# Designing a minibinder for a YlbF family regulator

The target is a YlbF family regulator from Eubacteriales.

Target sequence: MSRVEELTKELTEAITDSCEYKRFKEFESEVMKRPDLKRALDDFRRENFRMQYSEDTGDVLSATQELEGQFADIRKQPEVEGYLAAEMELCRMVQEICMSIVEAVDFNMDFLQ

Starting binder sequence: MKEILKLFRETFDYVTKVNYSGPRMILSELLKFEEALKNGDKEKIEEIIKILERILEKNKKILKAQ

Co-folded model of the target and the binder:
Amino acid sequence: MSRVEELTKELTEAITDSCEYKRFKEFESEVMKRPDLKRALDDFRRENFRMQYSEDTGDVLSATQELEGQFADIRKQPEVEGYLAAEMELCRMVQEICMSIVEAVDFNMDFLQ
Amino acid sequence: MKEILKLFRETFDYVTKVNYSGPRMILSELLKFEEALKNGDKEKIEEIIKILERILEKNKKILKAQ
């Protein structure tokens, strides 16, 4: 096993041992115990994905307000609020790790100019 | 490279201020970017940049209205 492979295993173990990961898995478990919350949250994610990726530049403010209104009640529930907050912190950690790796490799980007 | 990574970070920051489901989108685009870098895929990289810029602009408008 190469040194890079060894350090990668250590990094992934550190991630899964982190408080960010453990909090995420704990809240994920709480949401999974309630199929009504899981279904509503999946619907919210799907609709938000459609809105964010749409090339339609229409009334984005109206679309966002409608989406938030539809899901306001489930987003206030402690299990959902905790899950989404924990997910954000875990995603932040993973993103910074990935960005550090990309920055260190420093591929030449002249072909974009 | 620094400008593209700055765009990823900025878009992540704005998306998380608007709603909690956005972080996964940005992480997904970052993973696609890493694959495109591996393949030297200029068209995919340019597509990813355009997607991020559109998402960033949408979320800036949403925050400004709040």

All structures here are computed, and their implications for binding are predictions that no experiment has checked.

## Round 1

The binder's P23, early in helix 2, rests against the target's M88 and C91. What does P23A do?

Prediction: The modelled interface improves, and P23A enters the running best. Alanine keeps both contacts, while binder F12 and Y20 now reach M88. Binder R24 meets C91 but loses its hydrogen bond to target Y83. The smaller side chain may let its neighbours settle closer.

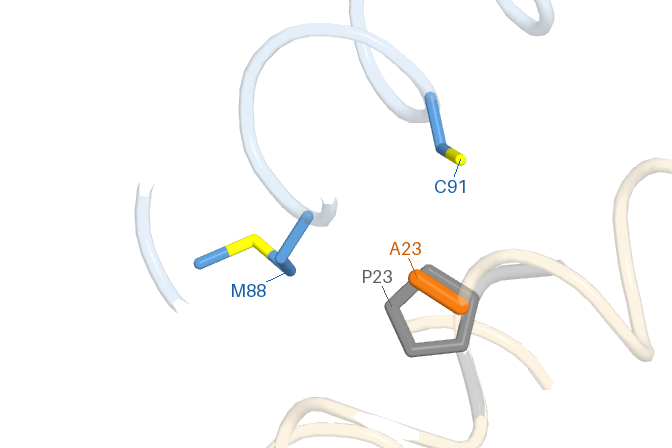
P23A beside target M88 and C91, with the old side chain gray, the new one orange and target residues blue. Only one of the repeated predictions is pictured each time, with dashes for its possible hydrogen bonds; the discussion ignores those that don't recur across predictions.

## Round 2

Binder A23 contacts target M88 and C91, E29 hydrogen-bonds to target Y53, and L37 touches target M109. How does A23P/E29F/L37A fare?

Prediction: It is expected to hurt badly and is dropped. P23 and A37 keep their partners, but F29 makes no lasting target contact. Restoring proline probably undoes the earlier gain, and phenylalanine cannot supply the hydrogen bond to Y53.

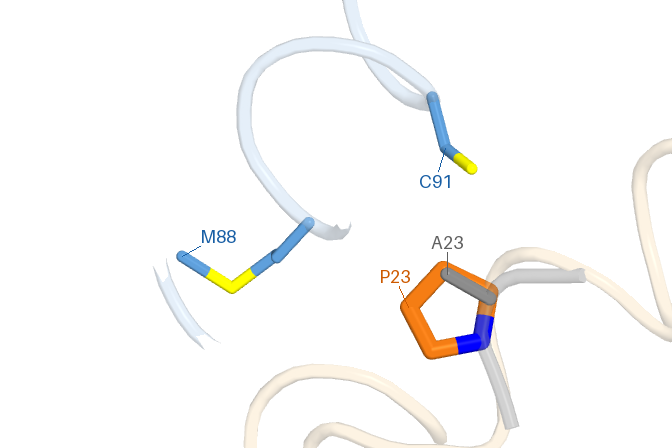
A23P with target M88 and C91.

## Round 3

In the binder's helix 2, L27 lies against target C91, V94 and Q95. Binder F8 grazes Q95 and M99, and the loop residue G40 grazes F111. What follows from F8Y/L27I/G40A?

Prediction: The modelled interface deteriorates sharply, so the running best stands. The contacts explain little: I27 and A40 keep their partners, and Y8 still brushes Q95. Isoleucine's branching near the backbone or the loss of a flexible glycine could strain the binder.

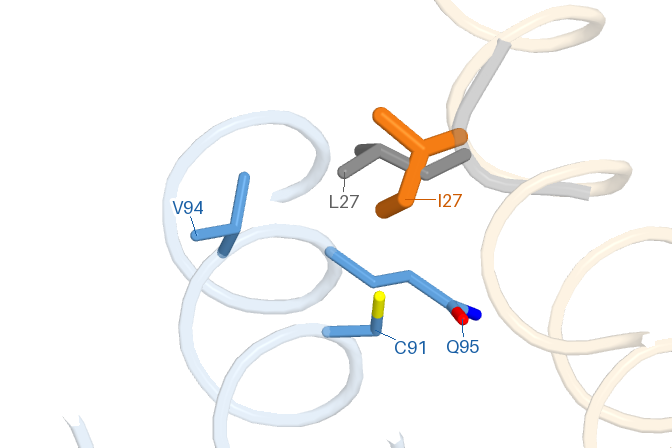
L27I with target C91, V94 and Q95.

## Round 4

The binder's loop residue N19 touches target F44 and hydrogen-bonds to N48. Binder S28 has no regular partner, while K42 contacts target F111 and L112 and bonds to the F111 backbone. What about N19E/S28M/K42H?

Prediction: This combination is expected to help, and all three mutations carry forward. E19 preserves asparagine's contacts, M28 stays off the target, and H42 merely touches F111. Binder F33 and I45 gain contact with target M109, and L37 with V102. That added nonpolar packing may matter, though no single mutation can be credited.

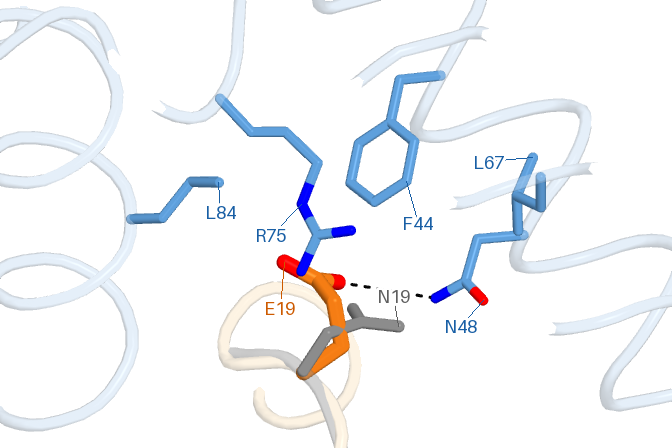
N19E with target F44, N48 and R75 among the surrounding residues.

## Round 5

Binder E34, in helix 2, only skims target V102. Does E34M make a difference?

Prediction: The modelled interface is about as good as before, and glutamate stays. Methionine reaches target C98 and V102, but binder I49 loses target L112. Extra contact does not automatically make a better design.

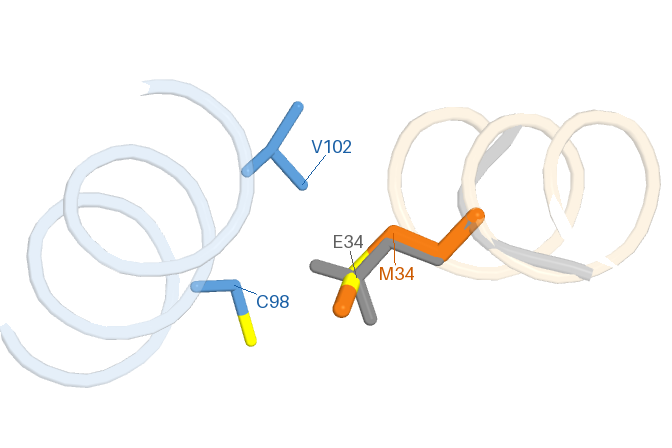
E34M with target C98 and V102.

## Round 6

In helix 3, binder K61 leans on target V60. What happens with K61Q?

Prediction: Little change is expected, so the running best is retained. Glutamine only brushes target V60 and L61, suggesting that neither lysine's charge nor its contact is critical.

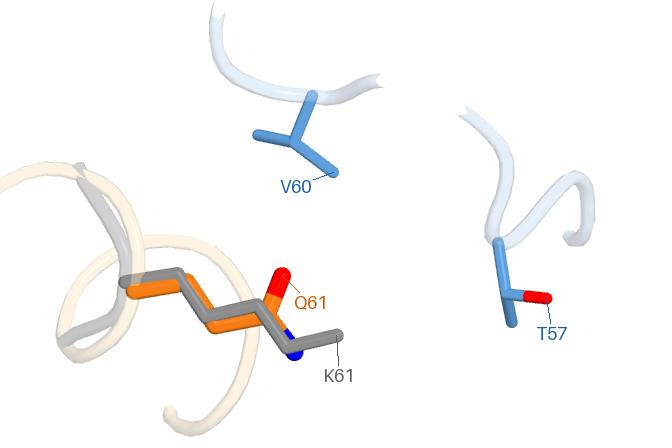
K61Q with target T57 and V60.

## Round 7

Binder E19 contacts target F44 and N48, Y20 covers L84, A85 and M88, and H42 touches F111. Where does E19D/Y20P/H42K lead?

Prediction: The modelled interface holds level, and nothing carries forward. D19 trades the N48 hydrogen bond for a salt bridge with target R75. P20 keeps L84 and M88, and K42 regains L112 and the F111 backbone bond. Gains and losses may cancel, and proline is often tolerated at the start of a helix, where position 20 sits.

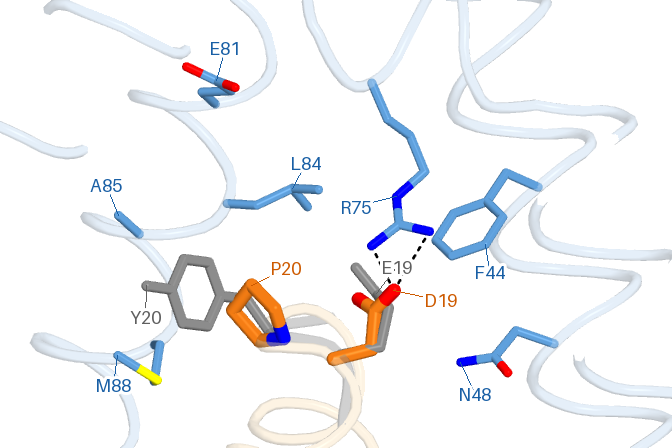
E19D/Y20P with target F44, N48, R75, L84, A85 and M88.

## Round 8

Binder E19 hydrogen-bonds to target N48 beside F44, A23 meets M88 and C91, and M25 lies against F49, Q52 and Y53. How do the nonpolar replacements E19L/A23I/M25W fare?

Prediction: They are expected to hurt severely and are discarded. L19 loses the hydrogen bond and shifts from F44 toward target T64 and E68. I23 loses M88, while W25 adds N48 and a backbone bond to Y53. Binder L27 also loses C91, so the added bulk may be displacing helix 2.

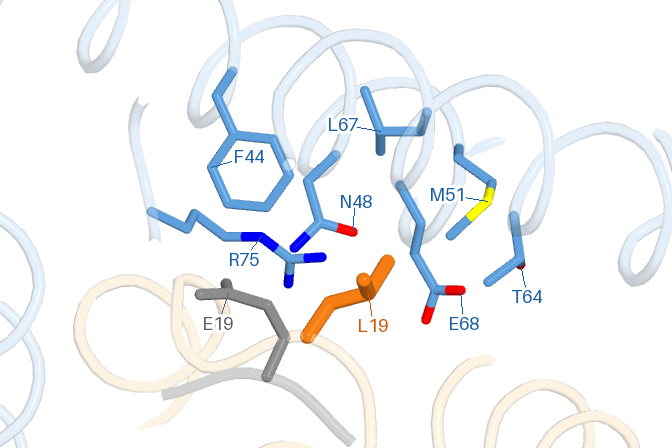
E19L with target F44, N48, T64 and E68 among its neighbours.

## Round 9

Binder Y20 covers target L84, A85 and M88, E29 bonds to Y53, and H42 touches F111. What is the effect of Y20M/E29T/H42K?

Prediction: The result is roughly neutral, leaving the running best in place. M20 covers the same patch, T29 still hydrogen-bonds to Y53, and K42 recovers its former contacts. Unlike phenylalanine in round 2, threonine remains polar, which may be what position 29 needs.

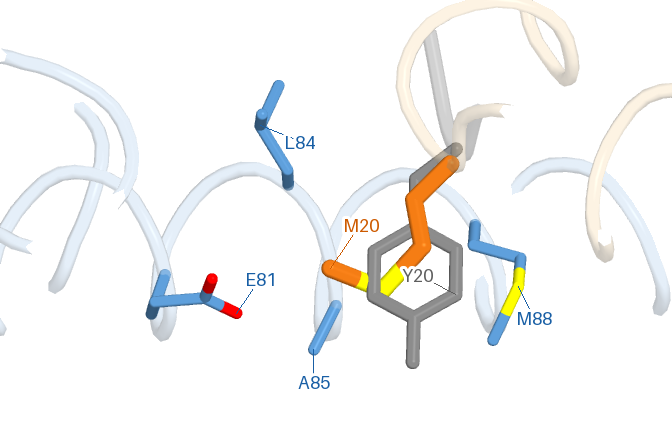
Y20M with target E81, L84, A85 and M88.

## Round 10

Binder Y20 presents an aromatic ring to target L84, A85 and M88. What does Y20L do alone?

Prediction: It is expected neither to help nor to hurt, and is not kept. Leucine reaches all three residues, so this nonpolar patch apparently does not require a ring.

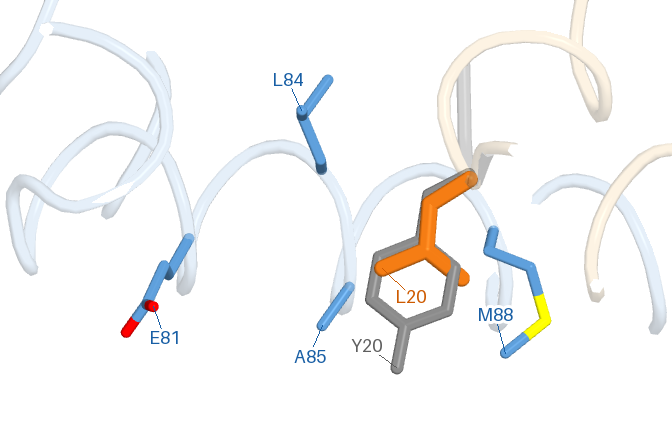
Y20L with target E81, L84, A85 and M88.

## Round 11

At the binder's N-terminus, M1 nestles against target V102 and M109. What comes of M1Y?

Prediction: The modelled interface deteriorates greatly, and methionine stays. Tyrosine keeps both partners, adds target D106 and hydrogen-bonds to the V102 backbone, although binder I49 loses L112. These contacts do not account for so large a decline. Perhaps the rigid ring fits less comfortably than a flexible chain.

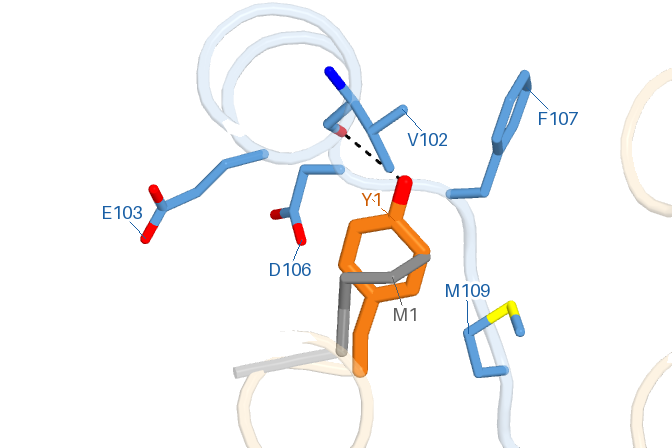
M1Y with target V102, D106 and M109 among its neighbours.

## Round 12

Binder R24 forms a salt bridge with target E87 but sits near the like-charged R45. In helix 3, binder E46 touches target L112 and N59 hydrogen-bonds to Q52. How does R24L/E46D/N59T turn out?

Prediction: A large setback is expected, so the set is rejected. L24 touches E87 and C91 without a salt bridge, D46 leaves the interface, and T59 only grazes Q52. The lost polar interactions probably outweigh any relief from repulsion by R45.

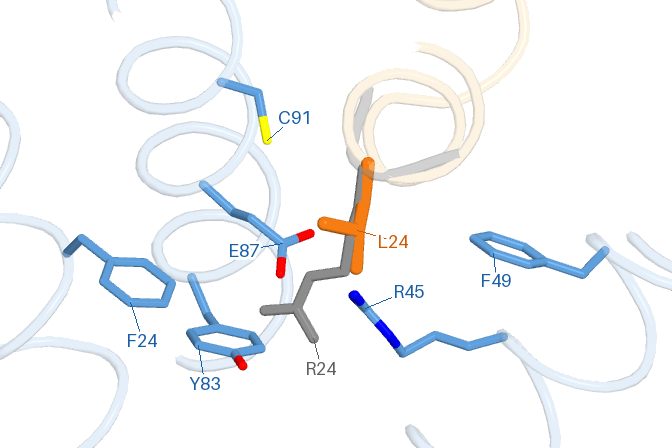
R24L with target R45, Y83, E87 and C91 among its neighbours.

## Round 13

Binder E19 contacts target F44 and N48, L27 meets C91, V94 and Q95, and L30 meets Q95, C98 and M99. What does E19D/L27F/L30K bring?

Prediction: The modelled interface deteriorates, and the running best is unchanged. D19 exchanges its contacts for the R75 salt bridge, F27 loses Q95, and K30 only skims C98, M99 and V102. Since D19 appeared in a neutral round, a bulky ring or a charge against this largely nonpolar surface seems the likelier cause.

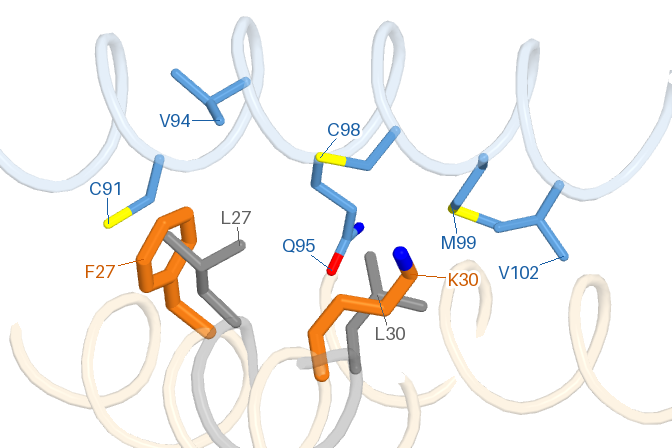
L27F/L30K with target C91, V94, Q95, C98, M99 and V102.

## Round 14

Binder L30 sits against target Q95, C98 and M99. What if the only mutation is L30S?

Prediction: No appreciable change is expected, and leucine remains. Serine gives up the packing but hydrogen-bonds to Q95, which may compensate. Position 30 evidently need not be hydrophobic.

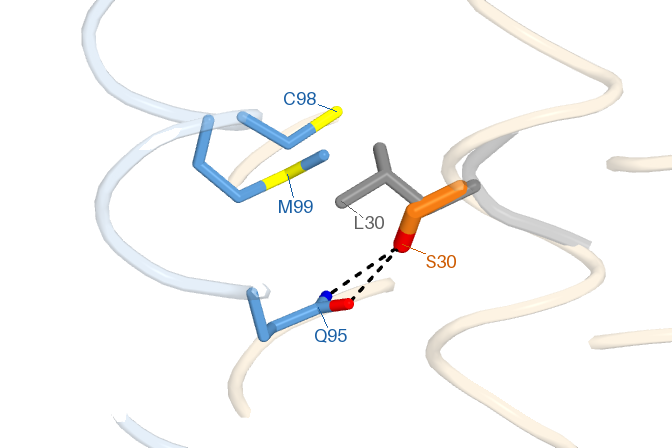
L30S with target Q95, C98 and M99.

## Round 15

Binder L5 touches target M99 and E103, and L30 touches Q95, C98 and M99. Binder K58 contacts target T57 and V60 and hydrogen-bonds to the backbone of M51, Q52 and S54. How does L5Y/L30V/K58H compare?

Prediction: It is expected to hurt and is set aside. Y5 gains V102 as binder M1 loses it, V30 loses C98, and H58 keeps only V60. Histidine lacks the reach of lysine's amino group, so the missing backbone bonds are a plausible cause, though untested alone.

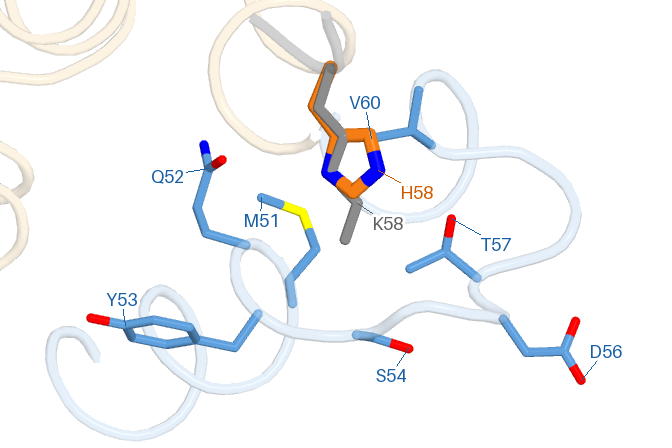
K58H with target M51, Q52, S54 and V60 among its neighbours.

## Round 16

In helix 1, binder R9 forms a salt bridge with target E96 and touches M99. Binder E19 contacts F44 and N48, and H42 contacts F111. What results from R9K/E19P/H42K?

Prediction: The modelled interface deteriorates markedly, and none of these is kept. K9 loses the salt bridge, P19 only brushes F44 and R75, and K42 regains its former contacts. Binder Y20 abandons L84, A85 and M88 for F44, N48 and T64. Proline may be reshaping the loop, with the lost bridge adding to the cost.

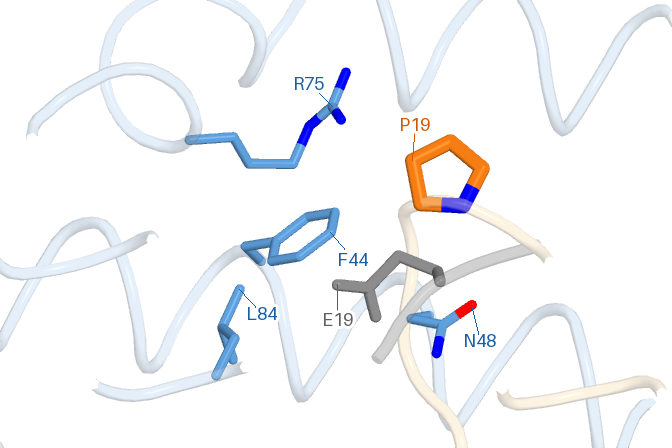
E19P with target F44, N48, R75 and L84.

## Round 17

Binder E46 touches L112, near the target's C-terminus. Does E46Y change matters?

Prediction: The modelled interface rates about the same, so glutamate stays. Tyrosine also touches L112, suggesting that this contact is undemanding. Elsewhere, binder D13 loses its salt bridge to target R92 with no evident net cost.

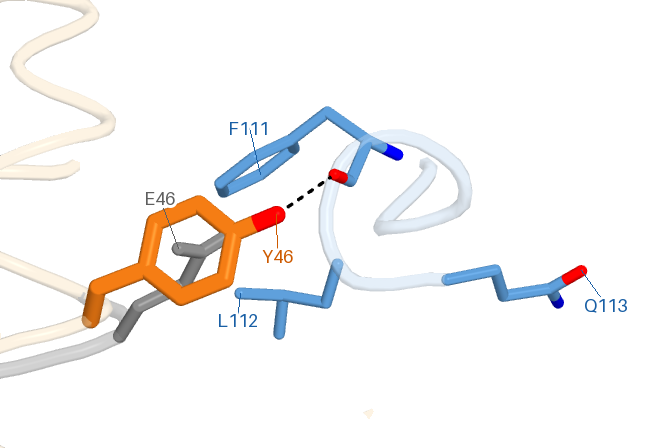
E46Y with target F111, L112 and Q113.

## Round 18

Binder K17 has no regular target partner, Y20 covers target L84, A85 and M88, and I26 grazes Q95. What does K17A/Y20K/I26V do?

Prediction: The trio is expected to help and joins the running best. A17 remains off the target, K20 covers the same patch, presumably with its hydrocarbon stem, and V26 still grazes Q95. Binder S21 loses its hydrogen bond to target N48. The contacts do not explain the gain or reveal which mutation provides it.

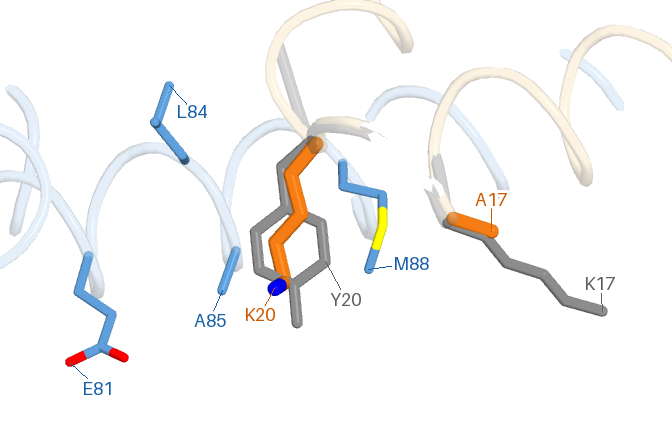
K17A/Y20K with target E81, L84, A85 and M88.

## Round 19

Binder K20 lies across target L84, A85 and M88, E34 skims C98 and V102, and I55 touches Y53. How does K20E/E34R/I55V fare?

Prediction: The modelled interface deteriorates, so these mutations are left out. E20 keeps the same partners, R34 rests against C98, and V55 contacts Q52 instead of Y53. Either charge reversal or the lost Y53 contact could be responsible.

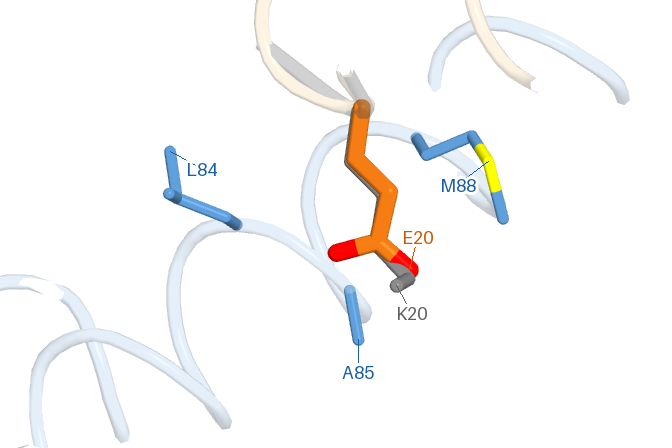
K20E with target L84, A85 and M88.

## The best design

The overall best comes from round 18 and carries K17A/N19E/Y20K/P23A/I26V/S28M/K42H. It is predicted to be far better than the start, with a confidently modelled interface in which binder E19 pairs with target R75.

Final binder sequence: MKEILKLFRETFDYVTAVEKSGARMVLMELLKFEEALKNGDHEKIEEIIKILERILEKNKKILKAQ

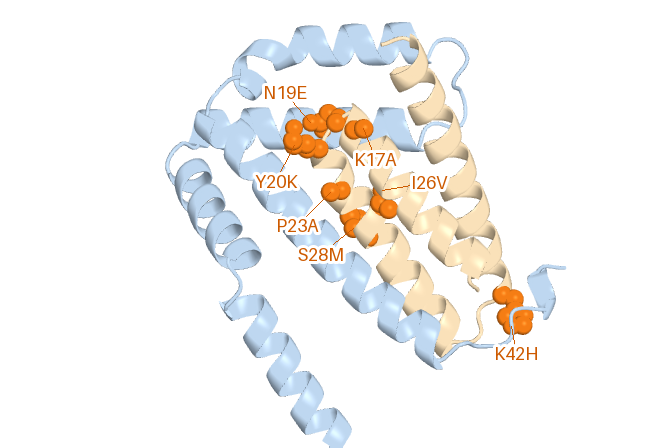
The final complex, with the target pale blue, the binder pale orange and side chains that differ from the start as orange spheres.

## What this target wants

The predictions favor nonpolar side chains along the target surface running from M88 and C91 through M99 and V102 to M109, F111 and L112. The binder supplies M1, L5, F12, A23, L27, L37 and I45 there, while its M25 and I55 meet target Y53. The clearest preferences, each tested alone, are alanine over proline at position 23 and methionine over tyrosine at position 1.

Polar partners also appear valuable, although the evidence comes from combined mutations. The models favor binder R9 against target E96, R24 against E87, and an acidic residue at 19 near N48 and R75. They also favor a hydrogen-bonding side chain at 29 for Y53, N59 for Q52, and K58 for the backbone around Q52.

Binder positions 20, 30, 34, 46 and 61 each tolerate at least one quite different side chain. The predictions argue against stripping away the polar partners, placing proline or leucine at 19, replacing L27, or adding bulk simply to make more contacts.